Substitutions in a minibinder against the BolA-like protein IbaG

The target is the acid stress-induced BolA-like protein IbaG/YrbA from Pleionea mediterranea, or possibly one domain of it.

Target sequence: MAPEEIKQILEQAFDGADVAADGDGSHFKVRLVSETFDGLRPVKKQQMVYQVLNDHIKSGAIHALSIETYTPQEWEKASKLQLG

Starting design, a minibinder of 93 residues: GPPPEVTELFRIRVKNKKGYEVTVEQELTFPPVEGETQKELRELIDKQVEEIALRHMKNGEPTEEIKKKIQKEVKKLFKVVKPMIKEVAKQEQ

Structure prediction before any mutation:
């Protein structure tokens, strides 16, 4: 499974979200920025994303997955720290 | 630095509608999380393991082959769960 396929699935599931996906064929890393995460507990945010990808995880198309979740406000702060 | 990781044994007993039962055991080493978060993760893991076990057992007695299939899929689940816990712990920091 290619990172672009994961990106497209998540973009379709989270309308208006900013999605980045990368991977080396054994580990996939996803960053998802969405207003839907506002006020949610960290486990709930992770569950929402895993639920969308669950069938691909069960089939073995995704072996290992790391998901970063942000609200747009959180991402604005985090991305500025990365540029500094 | 981050606190040392802890190792927890997850032991889940799952009974199907006919009364047959499996016990699934899996260890996981992960960074510590706050108590409410630990409860949430435990509930999530218990539900996922239950789903796996029930799907393989259906309404039958679990053979040794069925138990092996359950354990194999549970190991795959825990490979997914460990990075999730790491990310959650990072957000609590």
């Amino acid at each position: 499974m290619a990172p672009e396929e994961i990106k497209q699935i998540l973009e379709q599931a989270f309308d208006g979200a900013d999605v980045a996906a990368d991977g080396d064929g054994s580990h996939f890393k996803v960053r998802l920025v969405s207003e839907t995460f506002d006020g949610l507990r960290p486990v709930k945010k992770q569950q929402m994303v895993y639920q969308v990808l669950n069938d691909h995880i069960k089939s073995g198309a995704i072996h290992a997955l790391s998901i970063e979740t942000y609200t747009p406000q959180e991402w604005e702060k985090a991305s500025k720290l990365q540029l500094g | 630095g981050p606190p040392p990781e802890v190792t927890e044994l997850f032991r889940i007993r799952v009974k199907n509608k006919k009364g047959y039962e499996v016990t699934v055991e899996q260890e996981l080493t992960f960074p510590p999380v706050e108590g409410e978060t630990q409860k949430e993760l435990r509930e999530l893991i218990d539900k996922q393991v239950e789903e796996i076990a029930l799907r393989h057992m259906k309404n039958g007695e679990p053979t040794e082959e069925i138990k092996k299939k359950i354990q194999k899929e549970v190991k795959k689940l825990f490979k997914v769960v460990k990075p999730m816990i790491k990310e959650v712990a990072k957000q609590e920091q």

The site on the target combines a helical surface, running from Pro42 and Val43 past Gln46, Gln47 and Tyr50 to Ile57 and Lys58, with a strand from Ala64 to Tyr70. Loops contribute Arg41, Ile62 and His63. The binder meets it with two helices, the first near Arg41, Val43 and Gln47, the second running past Tyr50 and along the strand. All structures and outcomes here come from a prediction model, not from measurement, and real binding may differ.

Every substitution is in the binder, and its contact partners are target residues. Each variant is compared with the template, the best design so far, which at first is the starting design.

We begin with L44Q+E87Y+Q91H. On the first helix, Leu44 rests against the target's Gln47. On the second, Glu87 touches Gln46 and the like-charged Glu68, while Gln91 hydrogen bonds to Lys45 and Thr69. Predicted binding is essentially unchanged, and the template stays. Gln44 hydrogen bonds to Gln47, Tyr87 bonds to the Thr69 backbone, and His91 lies against Pro42, but the binder's Lys90 loses its salt bridge to Glu68. Gains and losses may simply cancel.

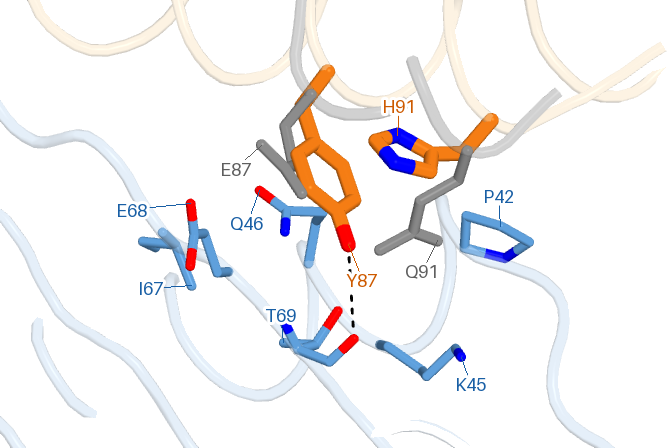
E87Y and Q91H near the target's Pro42, Lys45, Glu68 and Thr69, with old side chains in gray, new ones in orange and target residues in blue. These views use one predicted model apiece and draw its polar contacts as dashes; some don't hold up in repeat predictions, and the text doesn't count them.

L44D alone replaces the leucine beside Gln47 with a short acid. This is predicted to diminish binding sharply, and the binder can no longer be placed reliably. Since glutamine is accommodated here in the previous variant, the likely trouble is aspartate's charge, short reach or poor helix propensity, more than polarity itself.

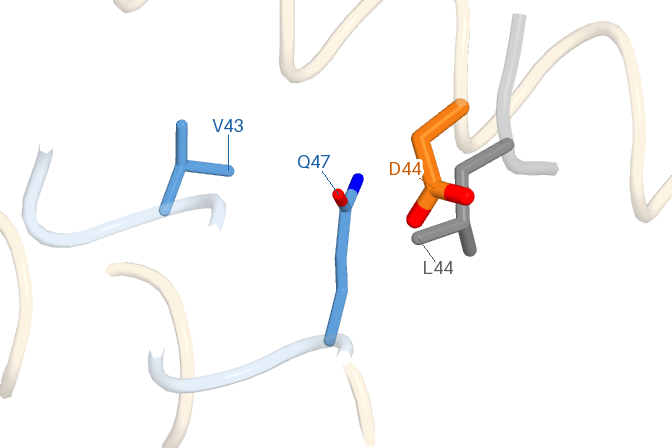
L44D beside the target's Val43 and Gln47.

E36D+M84W+Q91L alters Glu36, which forms a salt bridge with the target's Arg41, Met84, which lies against Gln46 and Tyr50, and Gln91, the partner of Lys45 and Thr69. The combination is predicted to diminish binding greatly, leaving no dependable arrangement to inspect. A shorter acid, a bulky indole and the loss of a hydrogen-bonding amide are all plausible causes.

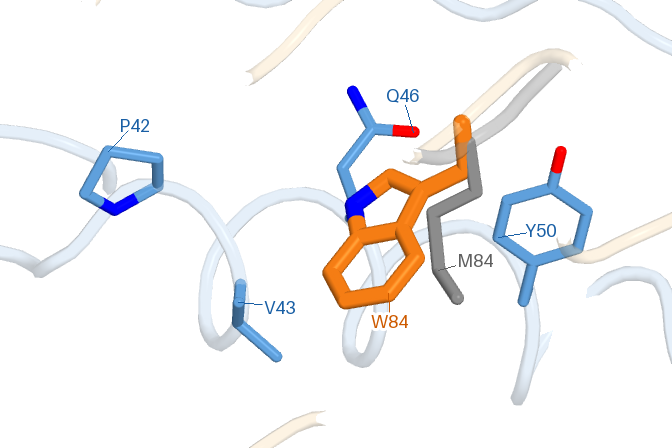
M84W, overlaid on the template's pose, with the target's Pro42, Val43, Gln46 and Tyr50.

In L41K, the first-helix leucine that covers the target's Val43 becomes lysine. The model predicts diminished binding. Lys41 makes no lasting contact, and the binder's Gln91 loses its bond to Lys45. A valine offers only hydrocarbon, so a charged partner is probably a poor exchange for leucine.

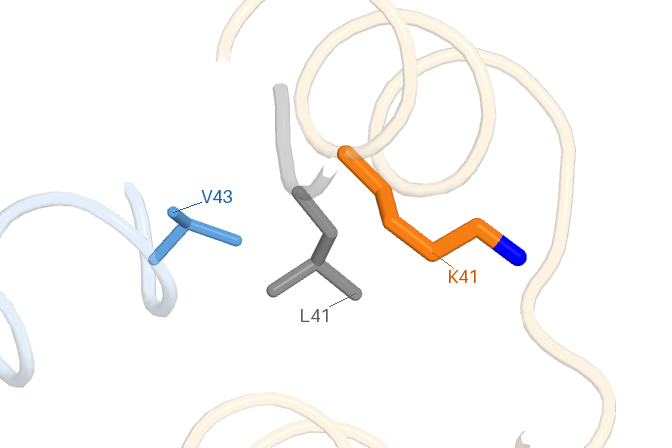
L41K with the target's Val43.

V80F+P83L+M84V changes the middle of the second helix. Val80 touches the target's Tyr50 and Ile57, Pro83 only grazes Leu65 and Ser66, and Met84 spans Gln46 and Tyr50. Together they are predicted to diminish binding. Phe80 meets Tyr50 and Ile67, and Leu83 reaches Ala64 and Leu65, but Val84 keeps only Gln46. New hydrophobic contacts are evidently not enough, though no single substitution can be blamed.

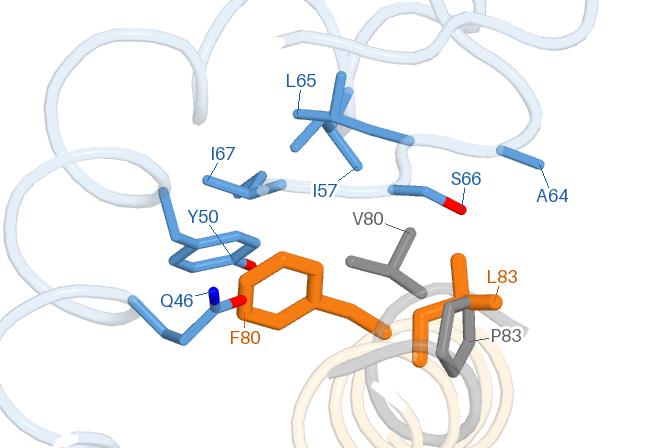
V80F and P83L among the target's Tyr50, Ile57, Ala64, Leu65 and Ile67.

T37I+M84W+E87L replaces Thr37, which hydrogen bonds to the target's Arg41, along with Met84 by Tyr50 and Glu87 by Glu68. A steep fall in binding is predicted, and the model finds no convincing placement. Both variants containing Trp84 behave this way, which suggests crowding near Gln46 and Tyr50, but each carries other substitutions that could be responsible.

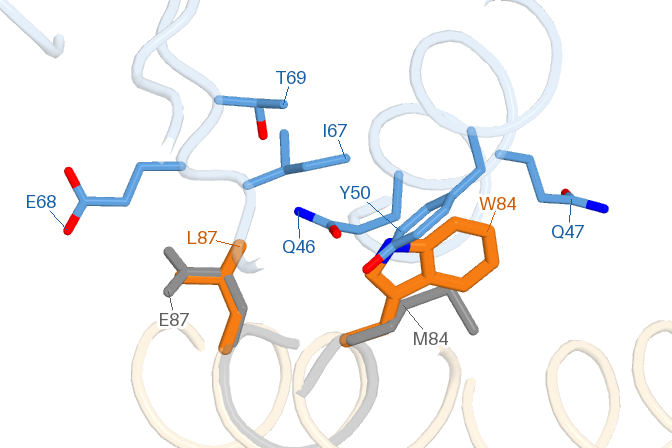
E87L and M84W, overlaid on the template's pose, near the target's Gln46, Tyr50 and Glu68.

Val88, near the end of the second helix, sits against the target's Pro42 and Val43, and V88S makes it small and polar. That alone is predicted to diminish binding severely, with the binder's position left uncertain. Serine presumably cannot cover this nonpolar patch, and its hydroxyl gains nothing from proline or valine side chains.

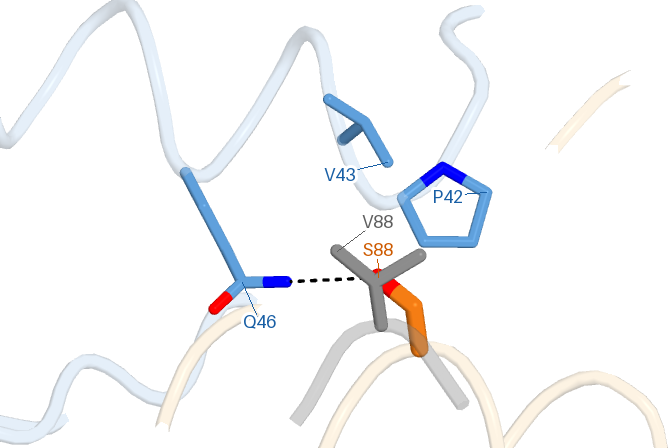
V88S facing the target's Pro42, Val43 and Gln46.

P83N removes the second-helix proline that brushes the target's Leu65 and Ser66. It is predicted to boost binding and becomes the template. Asn83 lies against Leu65 and hydrogen bonds to its backbone, although the binder's Glu87 and Lys90 lose contacts with Glu68. An amide suits the exposed backbone of a strand, and removing a proline may also steady the helix.

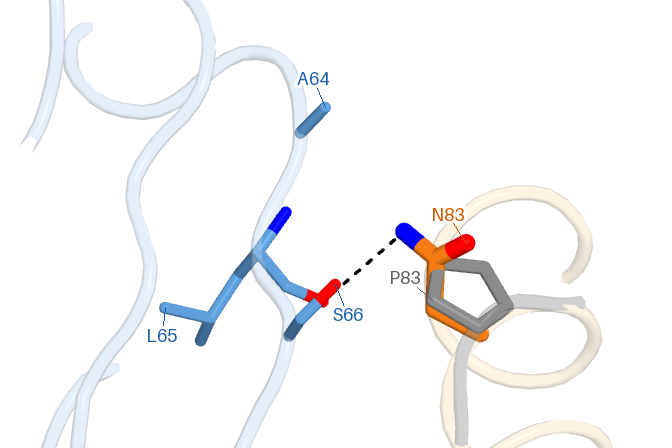
P83N alongside the target's Ala64, Leu65 and Ser66.

K76H+L77F+V80F puts rings at neighbouring positions on the second helix. Lys76 hydrogen bonds to the backbone of the target's Lys58, Leu77 hardly reaches Tyr50, and Val80 contacts Tyr50 and Ile57. The set is predicted to boost binding, and it is carried forward with Asn83. His76 rests on His63, Phe77 on Tyr50, and Phe80 settles among Tyr50, Ile57, Ile62, His63, Ala64 and Leu65. Better filling of this largely hydrophobic hollow is a likely reason, but the credit is shared. Phe80 reached less of it alongside Leu83 and Val84, so its neighbours seem to matter.

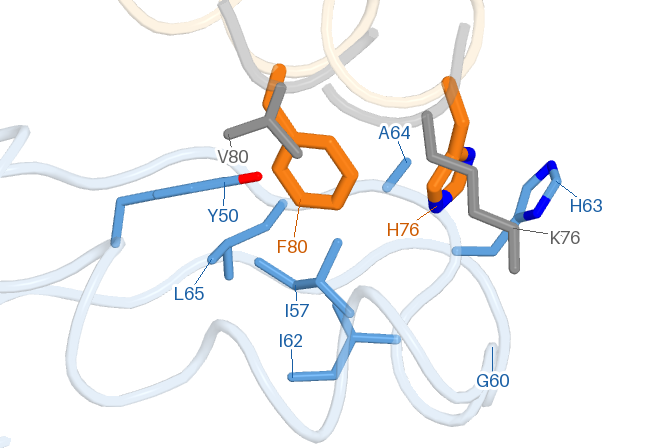
V80F and K76H with the target's Tyr50, Ile57, Ile62, His63 and Leu65.

E40Q+L44I+E73D is chemically conservative. Glu40 lies against the target's Val43 and forms a salt bridge with Arg41, Leu44 touches Gln47, and Glu73 just skims Lys58. Predicted binding drops substantially. Gln40 and Ile44 keep the same neighbours, but the salt bridge is gone and Asp73 has no stable partner. The missing charge beside Arg41 is the most visible suspect, though it is not tested alone.

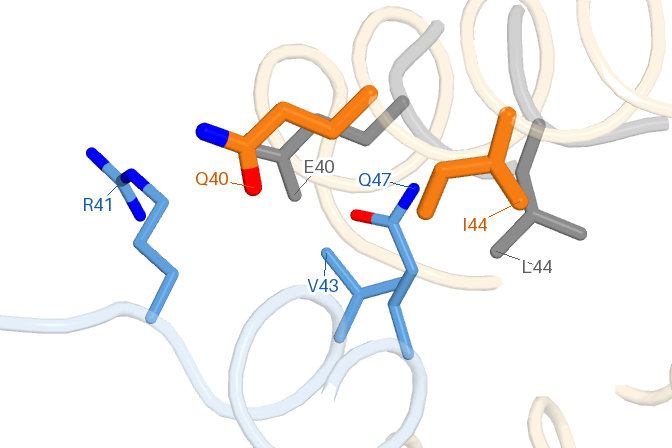
E40Q and L44I against the target's Arg41, Val43 and Gln47.

F80Y adds a hydroxyl to the ring lodged between the target's Tyr50, Ile57 and the Ile62 to Leu65 stretch. This is predicted to diminish binding strongly. Tyr80 keeps Tyr50 but leaves the rest of the hollow, hydrogen bonding to the Gln46 backbone instead. The hydroxyl probably cannot be buried where the phenyl ring sat, and the new bond does not repay the lost packing.

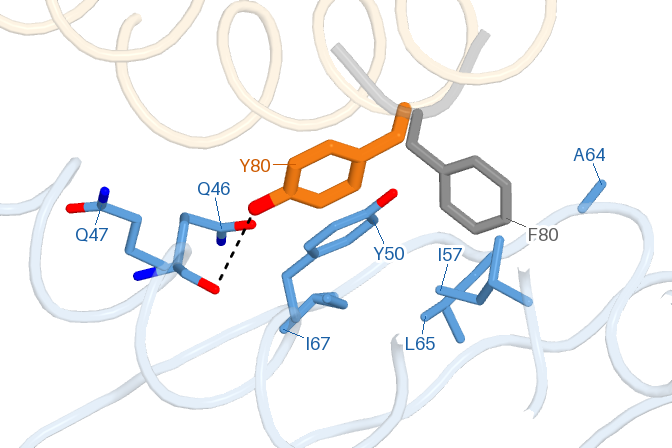
F80Y with the target's Gln46, Tyr50, Ile57 and Leu65.

H76D+E87Q changes His76, which leans on the target's His63, and Glu87, which sits by Gln46 and Glu68. A large loss of binding is predicted. Asp76 holds no contact, while Gln87 hydrogen bonds to Ser66. Removing an acid near Glu68 ought to relieve repulsion, so the cost may lie at position 76, but the pair does not separate the two effects.

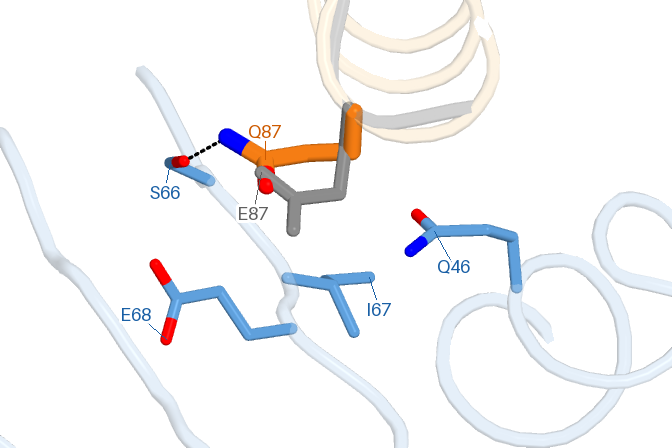
E87Q near the target's Gln46, Ser66 and Glu68.

On the first helix, T37E+Q48N replaces Thr37, bonded to the target's Arg41, and Gln48, at the fringe of Tyr50 and Asn54. The pair is predicted to diminish binding considerably. Glu37 forms no salt bridge with Arg41, going instead to Pro42 and Val43, whose backbone it bonds, and Asn48 has no regular contact. The binder's Glu40 and Leu41 both lose Val43, and Asn83 loses its bond to Leu65. The longer side chain may be displacing its neighbours.

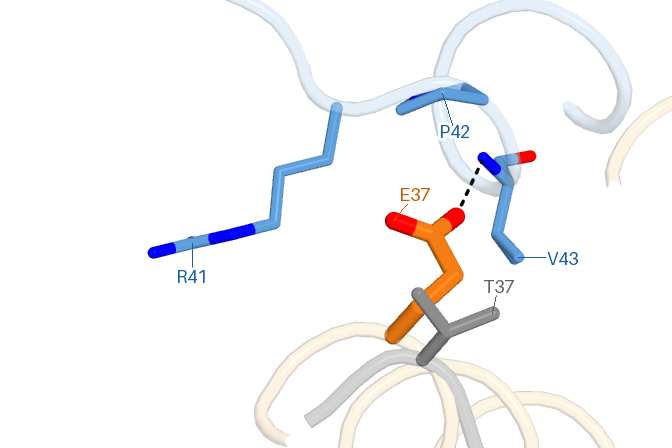
T37E beside the target's Arg41, Pro42 and Val43.

F77Q+F80W+Q91S alters Phe77 on the target's Tyr50, Phe80 in the hollow, and Gln91, which now bonds to the Thr69 backbone. Binding is predicted to diminish. Trp80 reaches the same residues as phenylalanine, but Gln77 leaves Tyr50 and Ser91 only brushes Pro42. The hollow seems able to admit a larger ring, so the losses at 77 and 91 are the more obvious explanation.

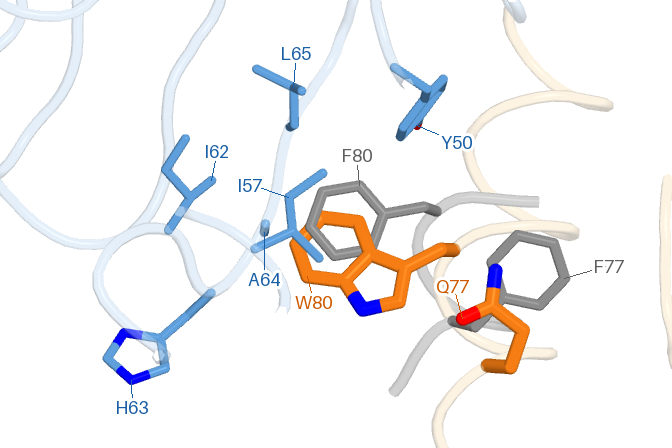
F80W and F77Q around the target's Tyr50, Ile57, His63 and Leu65.

E40G+V88I removes the side chain paired with the target's Arg41 and enlarges the valine on Pro42 and Val43. This variant is also predicted to diminish binding. Ile88 keeps both partners and adds Gln46, but Gly40 scarcely touches Val43, and the binder's Thr37 loses its bond to Arg41. The weakened hold on that arginine probably outweighs any extra packing.

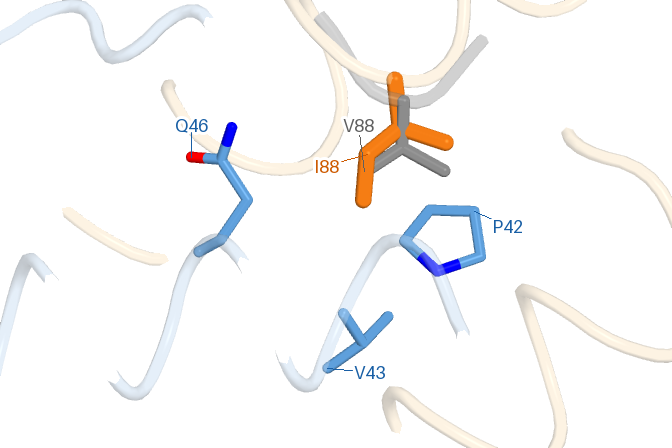
V88I with the target's Pro42, Val43 and Gln46.

T63S+F80M combines a change at the binder's Thr63, a loop residue with no persistent target contact, with a flexible replacement for Phe80 in the hollow. The prediction is for much the same binding, and the template is retained. Ser63 stays out of contact, while Met80 covers most of the hollow. The binder's Met84 regains Tyr50 as Phe77 loses it. Position 80 appears to need hydrophobic bulk more than aromaticity.

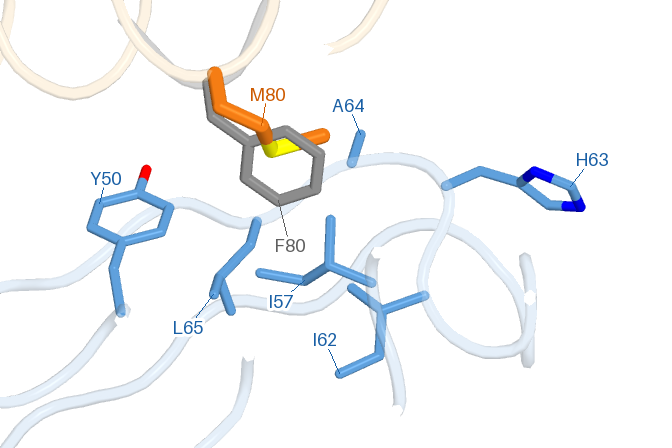
F80M among the target's Tyr50, Ile57, His63, Ala64 and Leu65.

E40Y by itself replaces the glutamate that touches the target's Val43 and pairs with Arg41. It is predicted to diminish binding heavily. Tyr40 lies against Val43 and Lys44, the salt bridge disappears, and the binder's Thr37 again lets go of Arg41. Together with the glutamine and glycine variants, this points to a need for negative charge here.

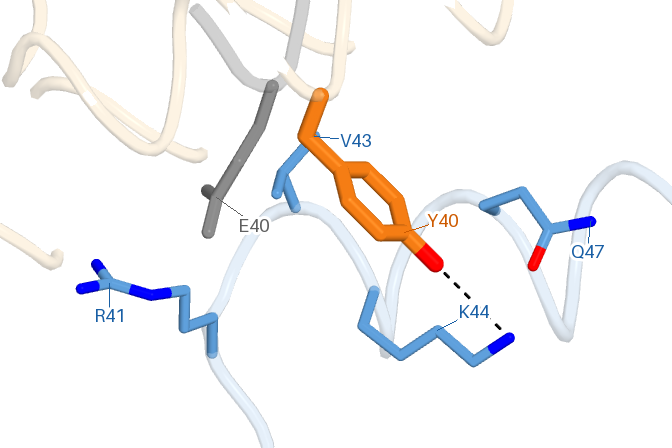
E40Y near the target's Arg41, Val43 and Lys44.

Q48F+E87H changes one residue on each helix: Gln48, only marginally in contact with the target's Tyr50 and Asn54, and Glu87, beside Gln46 and Glu68. The pair is predicted to boost binding and joins the template. Phe48 spreads across Gln47, Tyr50 and Gln51. His87 rests on Glu68 and Tyr70 and hydrogen bonds to the Thr69 backbone. Added packing and relief of charge repulsion could both contribute. Tyr87 made the same backbone bond in a variant with no net gain, so that bond may not be sufficient.

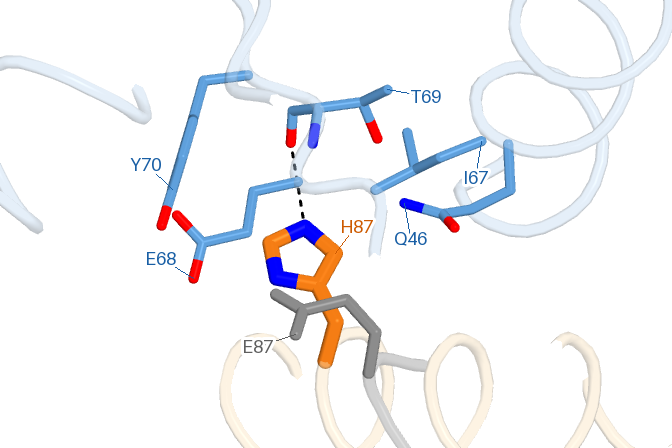
E87H against the target's Glu68, Thr69 and Tyr70.

T37A+H76F removes two hydrogen-bonding side chains: Thr37, bonded to the target's Arg41, and His76, which lies on His63 and bonds to its backbone. The model expects this to diminish binding, so the template stands. Ala37 hardly touches Arg41, while Phe76 spreads over Tyr50, Ile57, Ile62, His63 and Ala64. The wider packing apparently does not make up for the lost bonds.

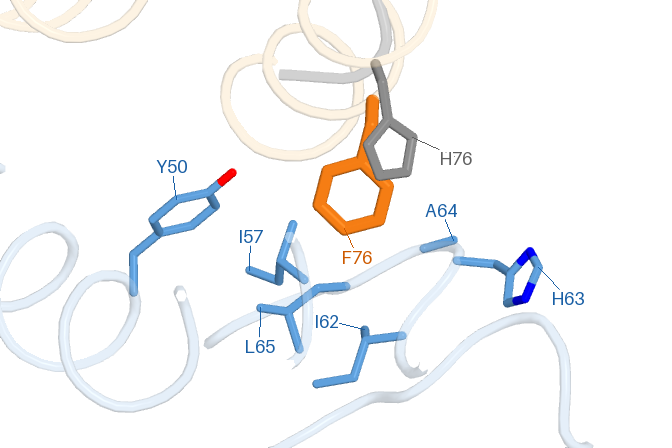
H76F with the target's Tyr50, Ile57, Ile62, His63 and Ala64.

The best design overall carries Q48F+K76H+L77F+V80F+P83N+E87H. It is predicted to bind far better than the start, and its interface is modelled with confidence. Some contacts have shifted along the way: Phe80 now sits against the target's Tyr50 and Ile67, Asn83 lies on Ser66, and the binder's Glu51 forms a salt bridge with Lys58.

Final sequence: GPPPEVTELFRIRVKNKKGYEVTVEQELTFPPVEGETQKELRELIDKFVEEIALRHMKNGEPTEEIKKKIQKEVKHFFKFVKNMIKHVAKQEQ

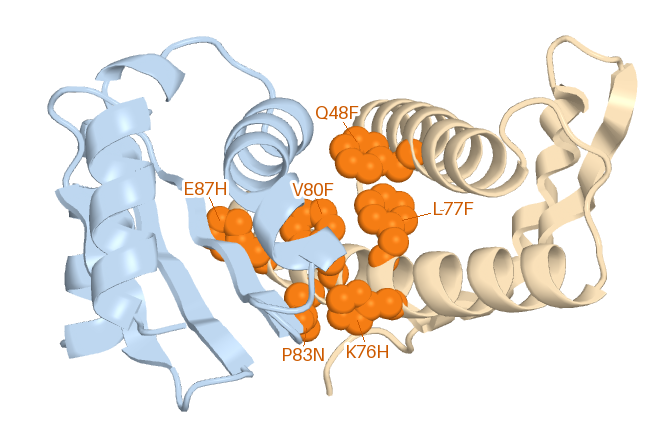
The final complex, with the target in pale blue, the binder in pale orange and side chains that differ from the start as orange spheres.

For this target, the predictions favor a binder that holds Arg41 with polar groups and covers the nonpolar surface next to it. That means glutamate at binder position 40, supported by Glu36 and a small hydrogen-bonding threonine at 37, with aliphatic side chains at 41 and 88 over the target's Val43 and Pro42 and leucine at 44 by Gln47. Around the target's Tyr50 they favor hydrophobic bulk: phenylalanine at 48 and 77, phenylalanine or methionine at 80, and methionine at 84. Along the target's His63 loop and strand they favor polar side chains able to reach the backbone, namely His76, Asn83, His87 and Gln91. Of the substitutions kept, only P83N is tested alone.

The clearest things to avoid, each predicted to diminish binding on its own, are tyrosine at 40 or 80, lysine at 41, aspartate at 44 and serine at 88. Tryptophan at 84, aspartate at 76 and any replacement of Thr37 are also suspect, though seen only in combinations. Extra packing is not favored when it costs the hold on Arg41.